# Interface chemistry of a nanobody against a core-binding domain

A surface that mixes acidic, basic and hydrophobic side chains poses a double problem: a binder must cover the nonpolar groups while giving nearby charges a partner or leaving them in water. The target here, a core-binding (CB) domain-containing protein from Actinomycetes, presents such a surface, mostly on helices. The binder is a nanobody of 114 residues. All structures and binding effects below come from computation rather than experiment.

Target sequence: MSRDDVAAAQGALLRAVLAGADVPPGFDPEVVRVEAAALLGKRRRIVRDIDPETADALGDRFAELFAEYARGNPRRSGSRFREDAAAFAEWAVEHGHLPRARRRWWRKER

Starting nanobody: QVQLVESGGGLVQAEGSLRLSCLVSGDIDGYIFLGWYRQAPGKQREFVARIFSNGRTRYADSVRGRFTISKDNSKKTLYLQMGSLQPEDTAVYYCRLISDDDYWGQGTQVTVSS

Modelled complex:
């Protein structure tokens, strides 16, 4: 396998784990699914911890809605927790799951 | 880089009290919250209490009314005042800080005897 082939395979693996893309050849699909679920769970718990008001407002729907958001909005390398929490809250408003509300205190001001 | 060092754990009788401390060092400008988590033998780490940089607090249902989280910004210290302790509160207690990164302390053991 050439250096370029290795880099392409690593990129495809990251997309499968982080964004739910197809598992690349040569990787165990079950291992990738477990890793992806663990990363999604960690990401969701951090957002809940940062913005409990949004999570509480969504109640039992929070986990499913966060998973839907995450599928269309994969974490980029170096992205920040505060930005992810803000993006989820905006996504939920845009998709009709929350009313547009007052500014969240934990967001950085510009 | 941020470091978190817990202290104040120990052995205490049921219905007793303890105060945990967490000394925070390093640059924490812009942090979102500090919190306490615990892990009992054979169980997953669980949320106990959280205090946000603006002073708001949240508690797990199992400790509400018995535990109080607080901070002293001048001493860069997080506290957990634990009252009415029960054997099920036995665990290693961890300090956590969320900013743009997720930091954890090494933990302090709390053991509540009947």
């Amino acid at each position: 396998m050439s250096r370029d082939d290795v880099a392409a395979a690593q990129g495809a693996l990251l997309r499968a784990v982080l964004a739910g893309a197809d598992v690349p050849p040569g990787f165990d699909p079950e291992v990738v699914r477990v890793e992806a679920a663990a990363l999604l769970g960690k990401r969701r718990r951090i957002v809940r911890d940062i913005d409990p008001e949004t999570a509480d407002a969504l109640g039992d729907r929070f986990a499913e809605l966060f998973a839907e958001y995450a599928r269309g909005n994969p974490r980029r390398s170096g992205s920040r927790f505060r930005e992810d929490a803000a993006a989820f809250a905006e996504w939920a408003v845009e998709h009709g799951h929350l009313p547009r509300a007052r500014r969240r205190w934990w967001r950085k001001e510009r | 880089q941020v470091q978190l060092v817990e202290s104040g754990g120990g052995l205490v009788q049921a219905e007793g009290s303890l105060r945990l401390s967490c000394l925070v060092s390093g640059d924490i400008d812009g942090y979102i919250f500090l919190g306490w988590y615990r892990q009992a033998p054979g169980k997953q780490r669980e949320f106990v209490a959280r205090i946000f940089s603006n002073g708001r607090t949240r508690y797990a249902d199992s400790v509400r009314g018995r535990f109080t989280i607080s901070k002293d910004n001048s001493k860069k210290t997080l506290y957990l005042q634990m009252g009415s302790l029960q054997p099920e509160d036995t665990a290693v207690y961890y300090c956590r800080l969320i900013s743009d990164d997720d930091y954890w302390g090494q933990g302090t053991q709390v053991t509540v005897s009947s």

Residues are numbered sequentially along each chain, not by an antibody scheme. Every mutation is in the binder, and each variant is built on and compared with the baseline, the best design so far.

## 1. Phe52Trp and Arg56Asn

Phe52Trp and Arg56Asn, both in CDR2, are predicted to make the binder stickier toward the target. Phe52 lies against target Asp49, Ile50, Pro52 and Trp105. Tryptophan keeps the last two contacts and hydrogen-bonds to the Ile50 backbone, plausibly through its indole NH. Asn56 gives up a salt bridge to target Glu53 and only grazes Trp105. Both mutations enter the baseline.

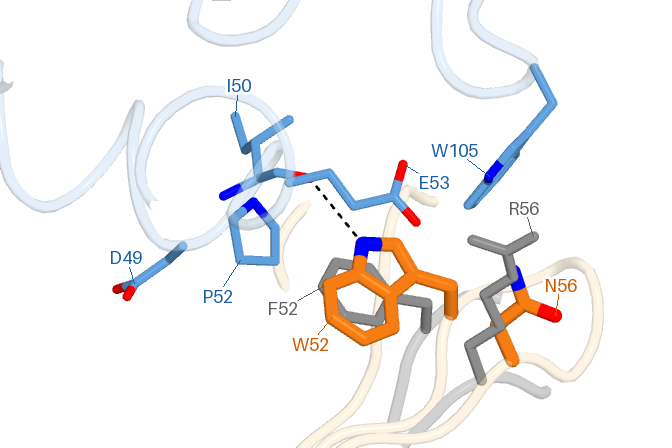
Phe52Trp and Arg56Asn near target Ile50, Pro52, Glu53 and Trp105, with old side chains gray, new ones orange and target residues blue. Throughout, dashed lines are the polar contacts of just the one model drawn; some don't hold up in repeat predictions, and the text doesn't count them.

## 2. Ser99Lys and Asp100Leu

For Ser99Lys with Asp100Leu, in CDR3, the prediction is a major setback. In the baseline, Ser99 skims target Phe81 and Asp100 forms a salt bridge with target Arg80. The variant has no reliable bound model, but trading an acid for leucine and adding a positive charge probably suits this basic patch poorly.

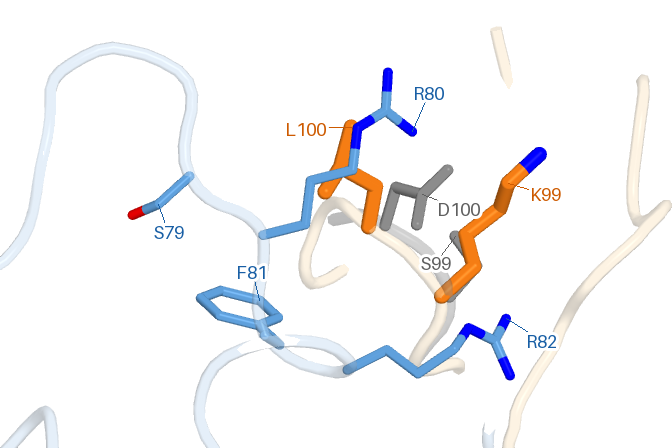
Ser99Lys and Asp100Leu laid onto the baseline pose, near target Arg80, Phe81 and Arg82.

## 3. Ile32Gln and Asn54Asp

Ile32Gln with Asn54Asp is computed to reduce affinity sharply. Ile32, in CDR1, rests on target Ile50 and Arg82, while Asn54, in CDR2, rests on target Trp105. No credible complex emerges; a polar group at 32 or a charge beside the indole could be costly to shield from water.

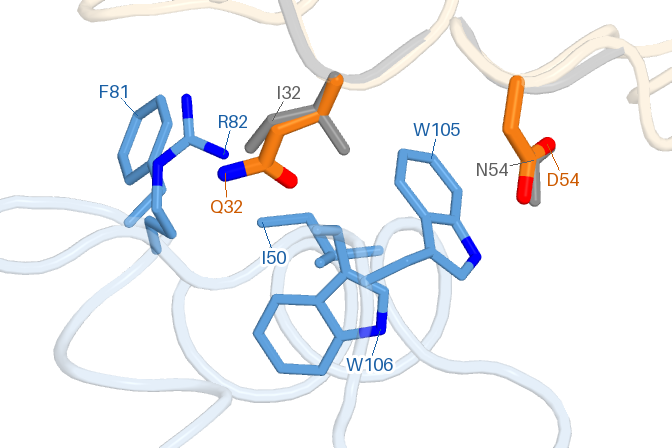
Ile32Gln and Asn54Asp laid onto the baseline pose, near target Ile50, Arg82 and Trp105.

## 4. Gly30Ile and Asn54Thr

The Gly30Ile, Asn54Thr form is expected to grip the target far less tightly. Gly30, in CDR1, makes a backbone hydrogen bond with target Arg82, and Asn54 contacts target Trp105. Both replacements are β-branched and might strain their loops, although the variant's placement is too uncertain to tell.

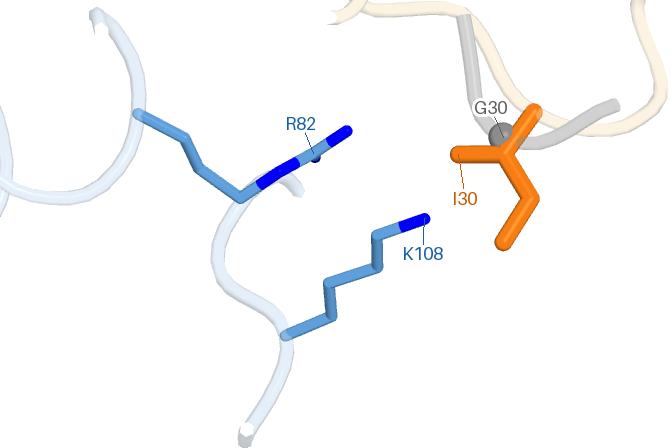
Gly30Ile laid onto the baseline pose, near target Arg82 and Lys108.

## 5. Ile98Glu and Asp102Thr

Under Ile98Glu and Asp102Thr, both in CDR3, predicted binding is severely impaired. Ile98 covers target Ile50 and Phe81, and Asp102 also leans on Phe81. No dependable structure results. A carboxylate on this hydrophobic patch is the likelier problem, though the threonine may contribute.

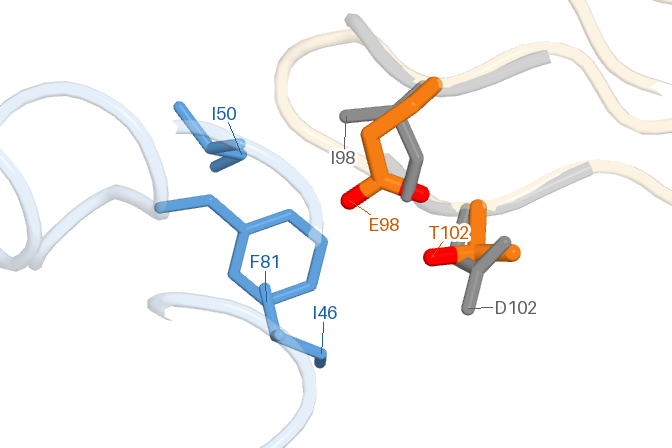
Ile98Glu and Asp102Thr laid onto the baseline pose, near target Ile46, Ile50 and Phe81.

## 6. Arg50Tyr and Asp100Gly

Against the baseline, Arg50Tyr with Asp100Gly is predicted to give a much poorer binder. Arg50, in CDR2, pairs with target Asp49, and Asp100 with target Arg80. Neither replacement can form a salt bridge, which may explain why the variant finds no convincing orientation.

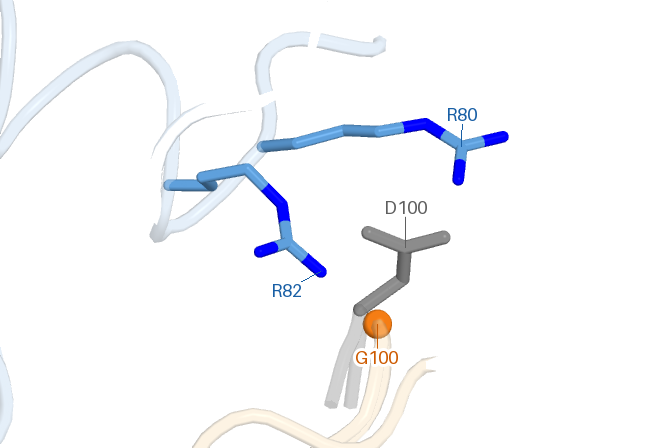
Asp100Gly laid onto the baseline pose, near target Arg80 and Arg82.

## 7. Trp52Phe and Arg58Lys

Trp52Phe and Arg58Lys render the binder less sticky in the model. Phe52 still meets target Pro52 and Trp105 but loses the hydrogen bond to the Ile50 backbone. Arg58, in CDR2, lies on target Pro52 and forms a salt bridge with Asp56, whereas lysine hardly reaches either, so charge alone seems insufficient. Binder Phe33 also loses target Ile50, and binder Ile98 loses Phe81.

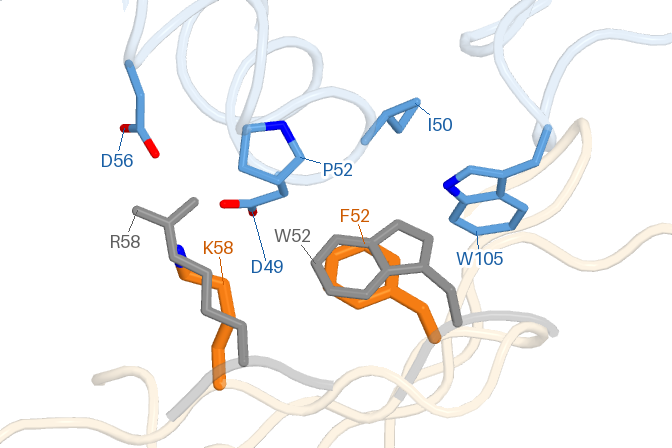
Trp52Phe and Arg58Lys near target Ile50, Pro52, Asp56 and Trp105.

## 8. Gly30Asp and Asp100Asn

Gly30Asp with Asp100Asn amounts to a predicted improvement. Asp30 retains the backbone hydrogen bond to target Arg82 and adds salt bridges to Arg82 and Lys108, showing that glycine is dispensable here. Asn100 stays against target Arg80, exchanging a salt bridge for a hydrogen bond. The negative charge in effect moves to CDR1, where it finds two partners. Both mutations are carried forward.

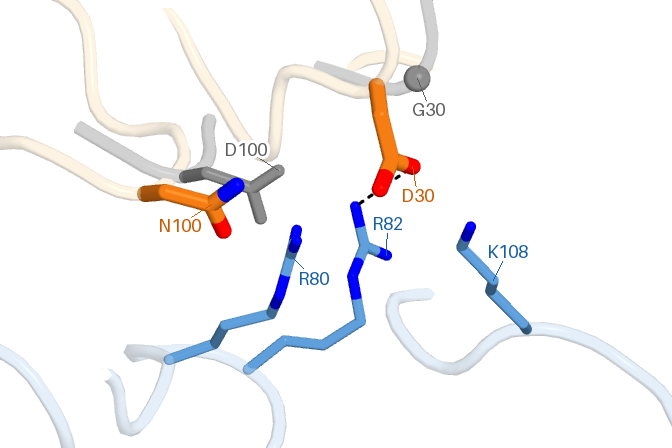
Gly30Asp and Asp100Asn near target Arg80, Arg82 and Lys108.

## 9. Asn54Ile and Arg96Leu

Asn54Ile with Arg96Leu is a strongly affinity-reducing change by computation, and leaves no trustworthy complex. Asn54 contacts target Trp105, while Arg96, in CDR3, joins binder Arg50 in pairing with target Asp49. Leucine would deprive that acid of one partner, but its effect cannot be separated from the isoleucine's.

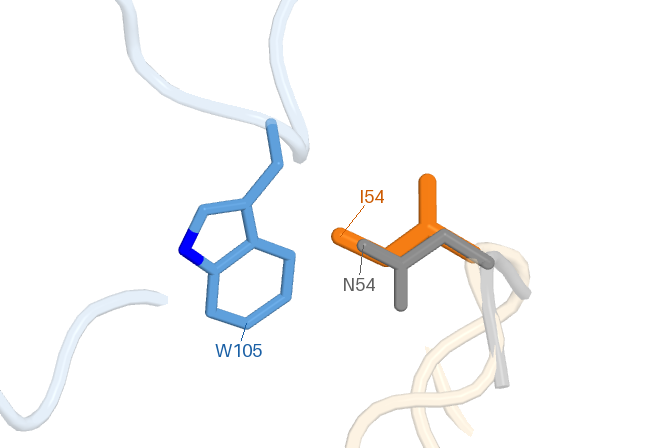
Asn54Ile laid onto the baseline pose, near target Trp105.

## 10. Phe33Tyr and Ile98Val

The Phe33Tyr, Ile98Val form has a far looser predicted grip. Phe33, in CDR1, sits on target Asp49 and Ile50, and Ile98 on target Ile50 and Phe81. The variant cannot be placed with confidence. An added hydroxyl and a missing carbon are small changes, so the packing around Ile50 may be exacting.

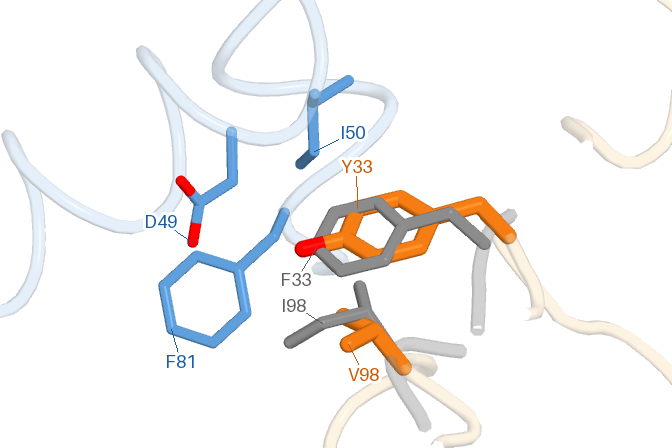
Phe33Tyr and Ile98Val near target Asp49, Ile50 and Phe81.

## 11. Arg50Tyr and Ile98Thr

With Arg50Tyr and Ile98Thr, modelled binding is greatly impaired and the binding mode is unresolved. Tyrosine again removes a salt bridge to target Asp49, while threonine offers target Ile50 and Phe81 a smaller, more polar partner. Either could account for the loss.

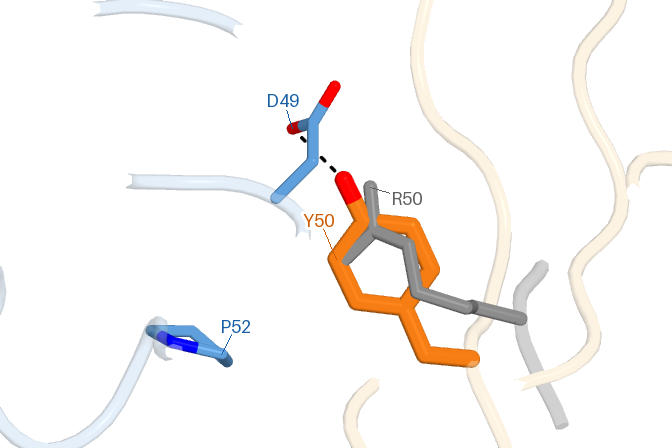
Arg50Tyr near target Asp49 and Pro52.

## 12. Ile32Asn and Asp101Gly

Ile32Asn with Asp101Gly is predicted to leave a much poorer binder, with no well-defined complex. Ile32 contacts target Ile50 and Arg82, whereas Asp101, in CDR3, only brushes target Phe81. Together with variant 3, this suggests that position 32 needs a hydrocarbon, although glycine could also loosen CDR3.

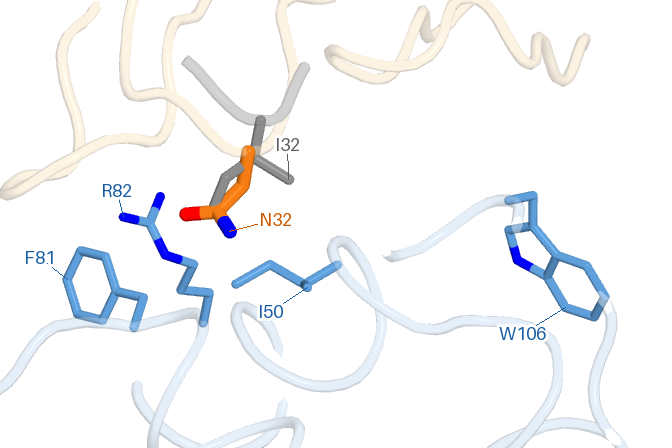
Ile32Asn near target Ile50, Phe81 and Arg82.

## 13. Trp52Arg and Ile98Leu

Trp52Arg and Ile98Leu make the binder far less sticky, according to the prediction. Arg52 keeps the hydrogen bond to the target Ile50 backbone but leaves Pro52 and Trp105 for Glu109. Leu98 keeps target Ile50 and Phe81 and gains Ile46. Elsewhere, binder Arg50 loses its packing and salt bridge with target Asp49, and binder Asp30 its bridge to Lys108. The hydrogen bond at 52 apparently cannot compensate for these losses.

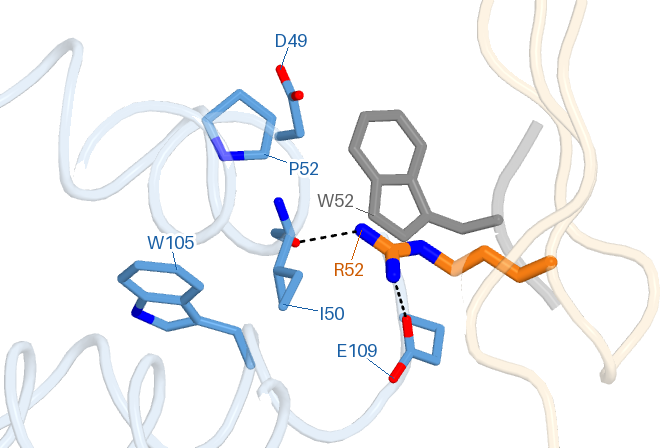
Trp52Arg near target Ile50, Pro52, Trp105 and Glu109.

## 14. Tyr31Leu and Ile98Leu

For Tyr31Leu with Ile98Leu, the computed result is an improvement. Tyr31, in CDR1, scarcely meets target Arg82, whereas Leu31 makes a backbone hydrogen bond with it. Binder Asp29 and Asp30 gain salt bridges to target Arg80, suggesting that the loop settles differently. Leu98 again adds target Ile46, while binder Asp102 leaves Phe81. That leucine is accepted here points to Arg52 as the main liability in variant 13. Both mutations join the baseline.

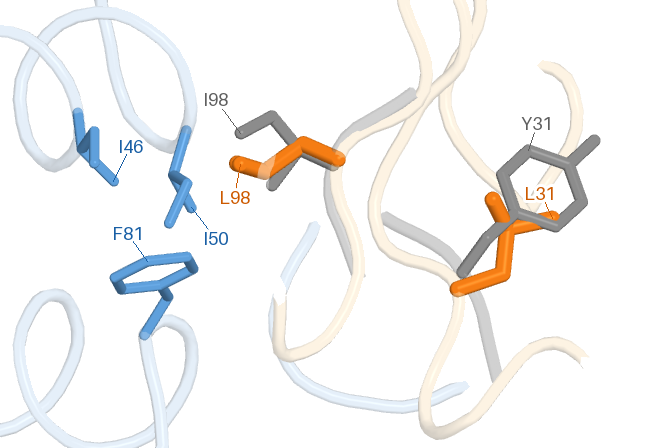
Tyr31Leu and Ile98Leu, with target Ile46, Ile50 and Phe81.

## 15. Ser53Tyr and Arg58Trp

Ser53Tyr with Arg58Trp is expected to reduce affinity. Ser53, in CDR2, grazes target Arg82; tyrosine instead lies against Trp106 and Lys108 and hydrogen-bonds to the Arg107 backbone. Trp58 keeps target Pro52 and adds Glu53 but forfeits the Asp56 salt bridge. As in variant 7, losing that bridge accompanies weaker predicted binding, here despite new contacts.

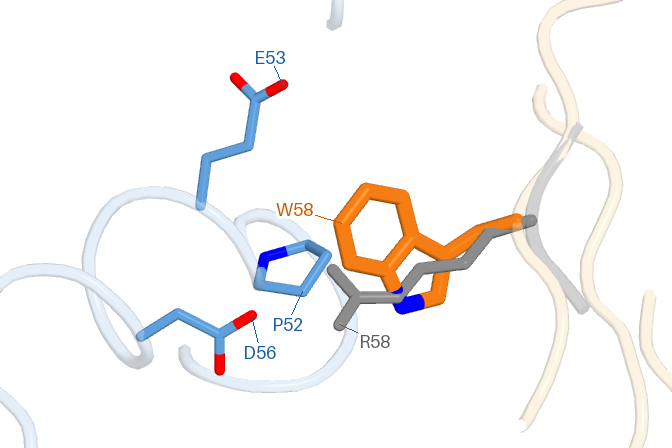
Arg58Trp near target Pro52, Glu53 and Asp56.

## 16. Leu98Ile and Asn100Asp

The Leu98Ile, Asn100Asp form is predicted to grip the target about as tightly as the baseline. Ile98 holds target Ile50 and Phe81 but loses Ile46. Asn100 rests on target Arg80, whereas aspartate only skims Arg80 and Phe81. Unless these reversions offset each other, the gains in variants 8 and 14 probably owe more to CDR1. The baseline is unchanged.

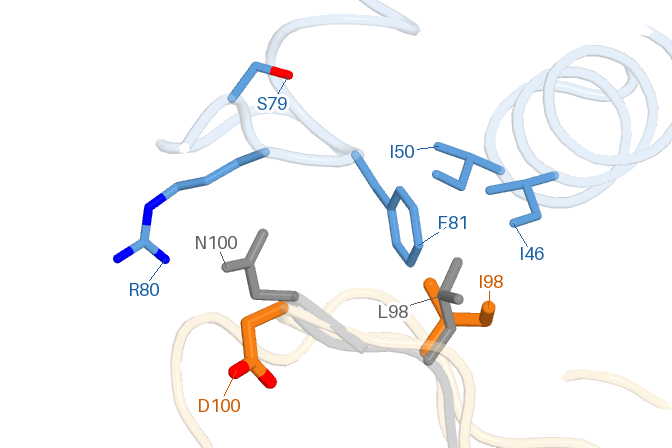
Leu98Ile and Asn100Asp near target Ile46, Ile50, Arg80 and Phe81.

## 17. Trp52Phe and Ser53Asp

Under Trp52Phe and Ser53Asp, computed binding is impaired. Phe52 touches target Ile50 and Trp105 but loses Pro52 and the hydrogen bond to the Ile50 backbone. Asp53 replaces serine's faint contact with target Arg82 with no lasting contact at all. The result agrees with variants 1 and 7 in favoring tryptophan at 52, though none isolates it.

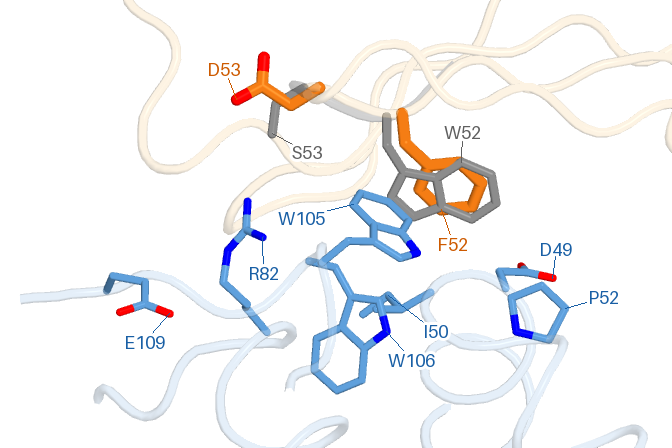
Trp52Phe and Ser53Asp near target Ile50, Pro52, Arg82 and Trp105.

## What the target asks of a binder

The best design overall is variant 14, carrying Gly30Asp, Tyr31Leu, Phe52Trp, Arg56Asn, Ile98Leu and Asp100Asn. It is predicted to bind far better than the starting nanobody, with moderate confidence in the modelled interface.

Final nanobody: QVQLVESGGGLVQAEGSLRLSCLVSGDIDDLIFLGWYRQAPGKQREFVARIWSNGNTRYADSVRGRFTISKDNSKKTLYLQMGSLQPEDTAVYYCRLLSNDDYWGQGTQVTVSS

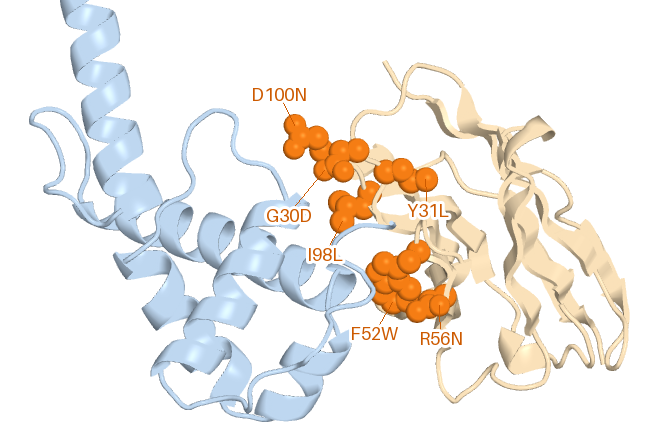
The final complex, with the target pale blue, the binder pale orange and side chains that differ from the start as orange spheres.

Because mutations came in pairs, preferences at single positions remain inferences. The predictions favor a hydrophobic center, with binder Ile32, Phe33 and leucine or isoleucine at 98 covering target Ile50 and, between them, Phe81. Beside it, binder Trp52 combines packing on target Pro52 and Trp105 with a hydrogen bond to the Ile50 backbone, and binder Asn54 also rests on Trp105.

Around this center, the predictions favor complementary charges: binder Arg50 and Arg96 for target Asp49, binder Arg58 for target Asp56, and binder Asp29 and Asp30 for the target's Arg80–Arg82 patch. Binder Leu31 supports that patch with a backbone hydrogen bond, and either asparagine or aspartate appears acceptable at 100. The predictions argue against polar residues at 32, smaller or polar ones at 98, replacing Trp52, Phe33 or Asn54, and removing the arginines that face target Asp49 and Asp56.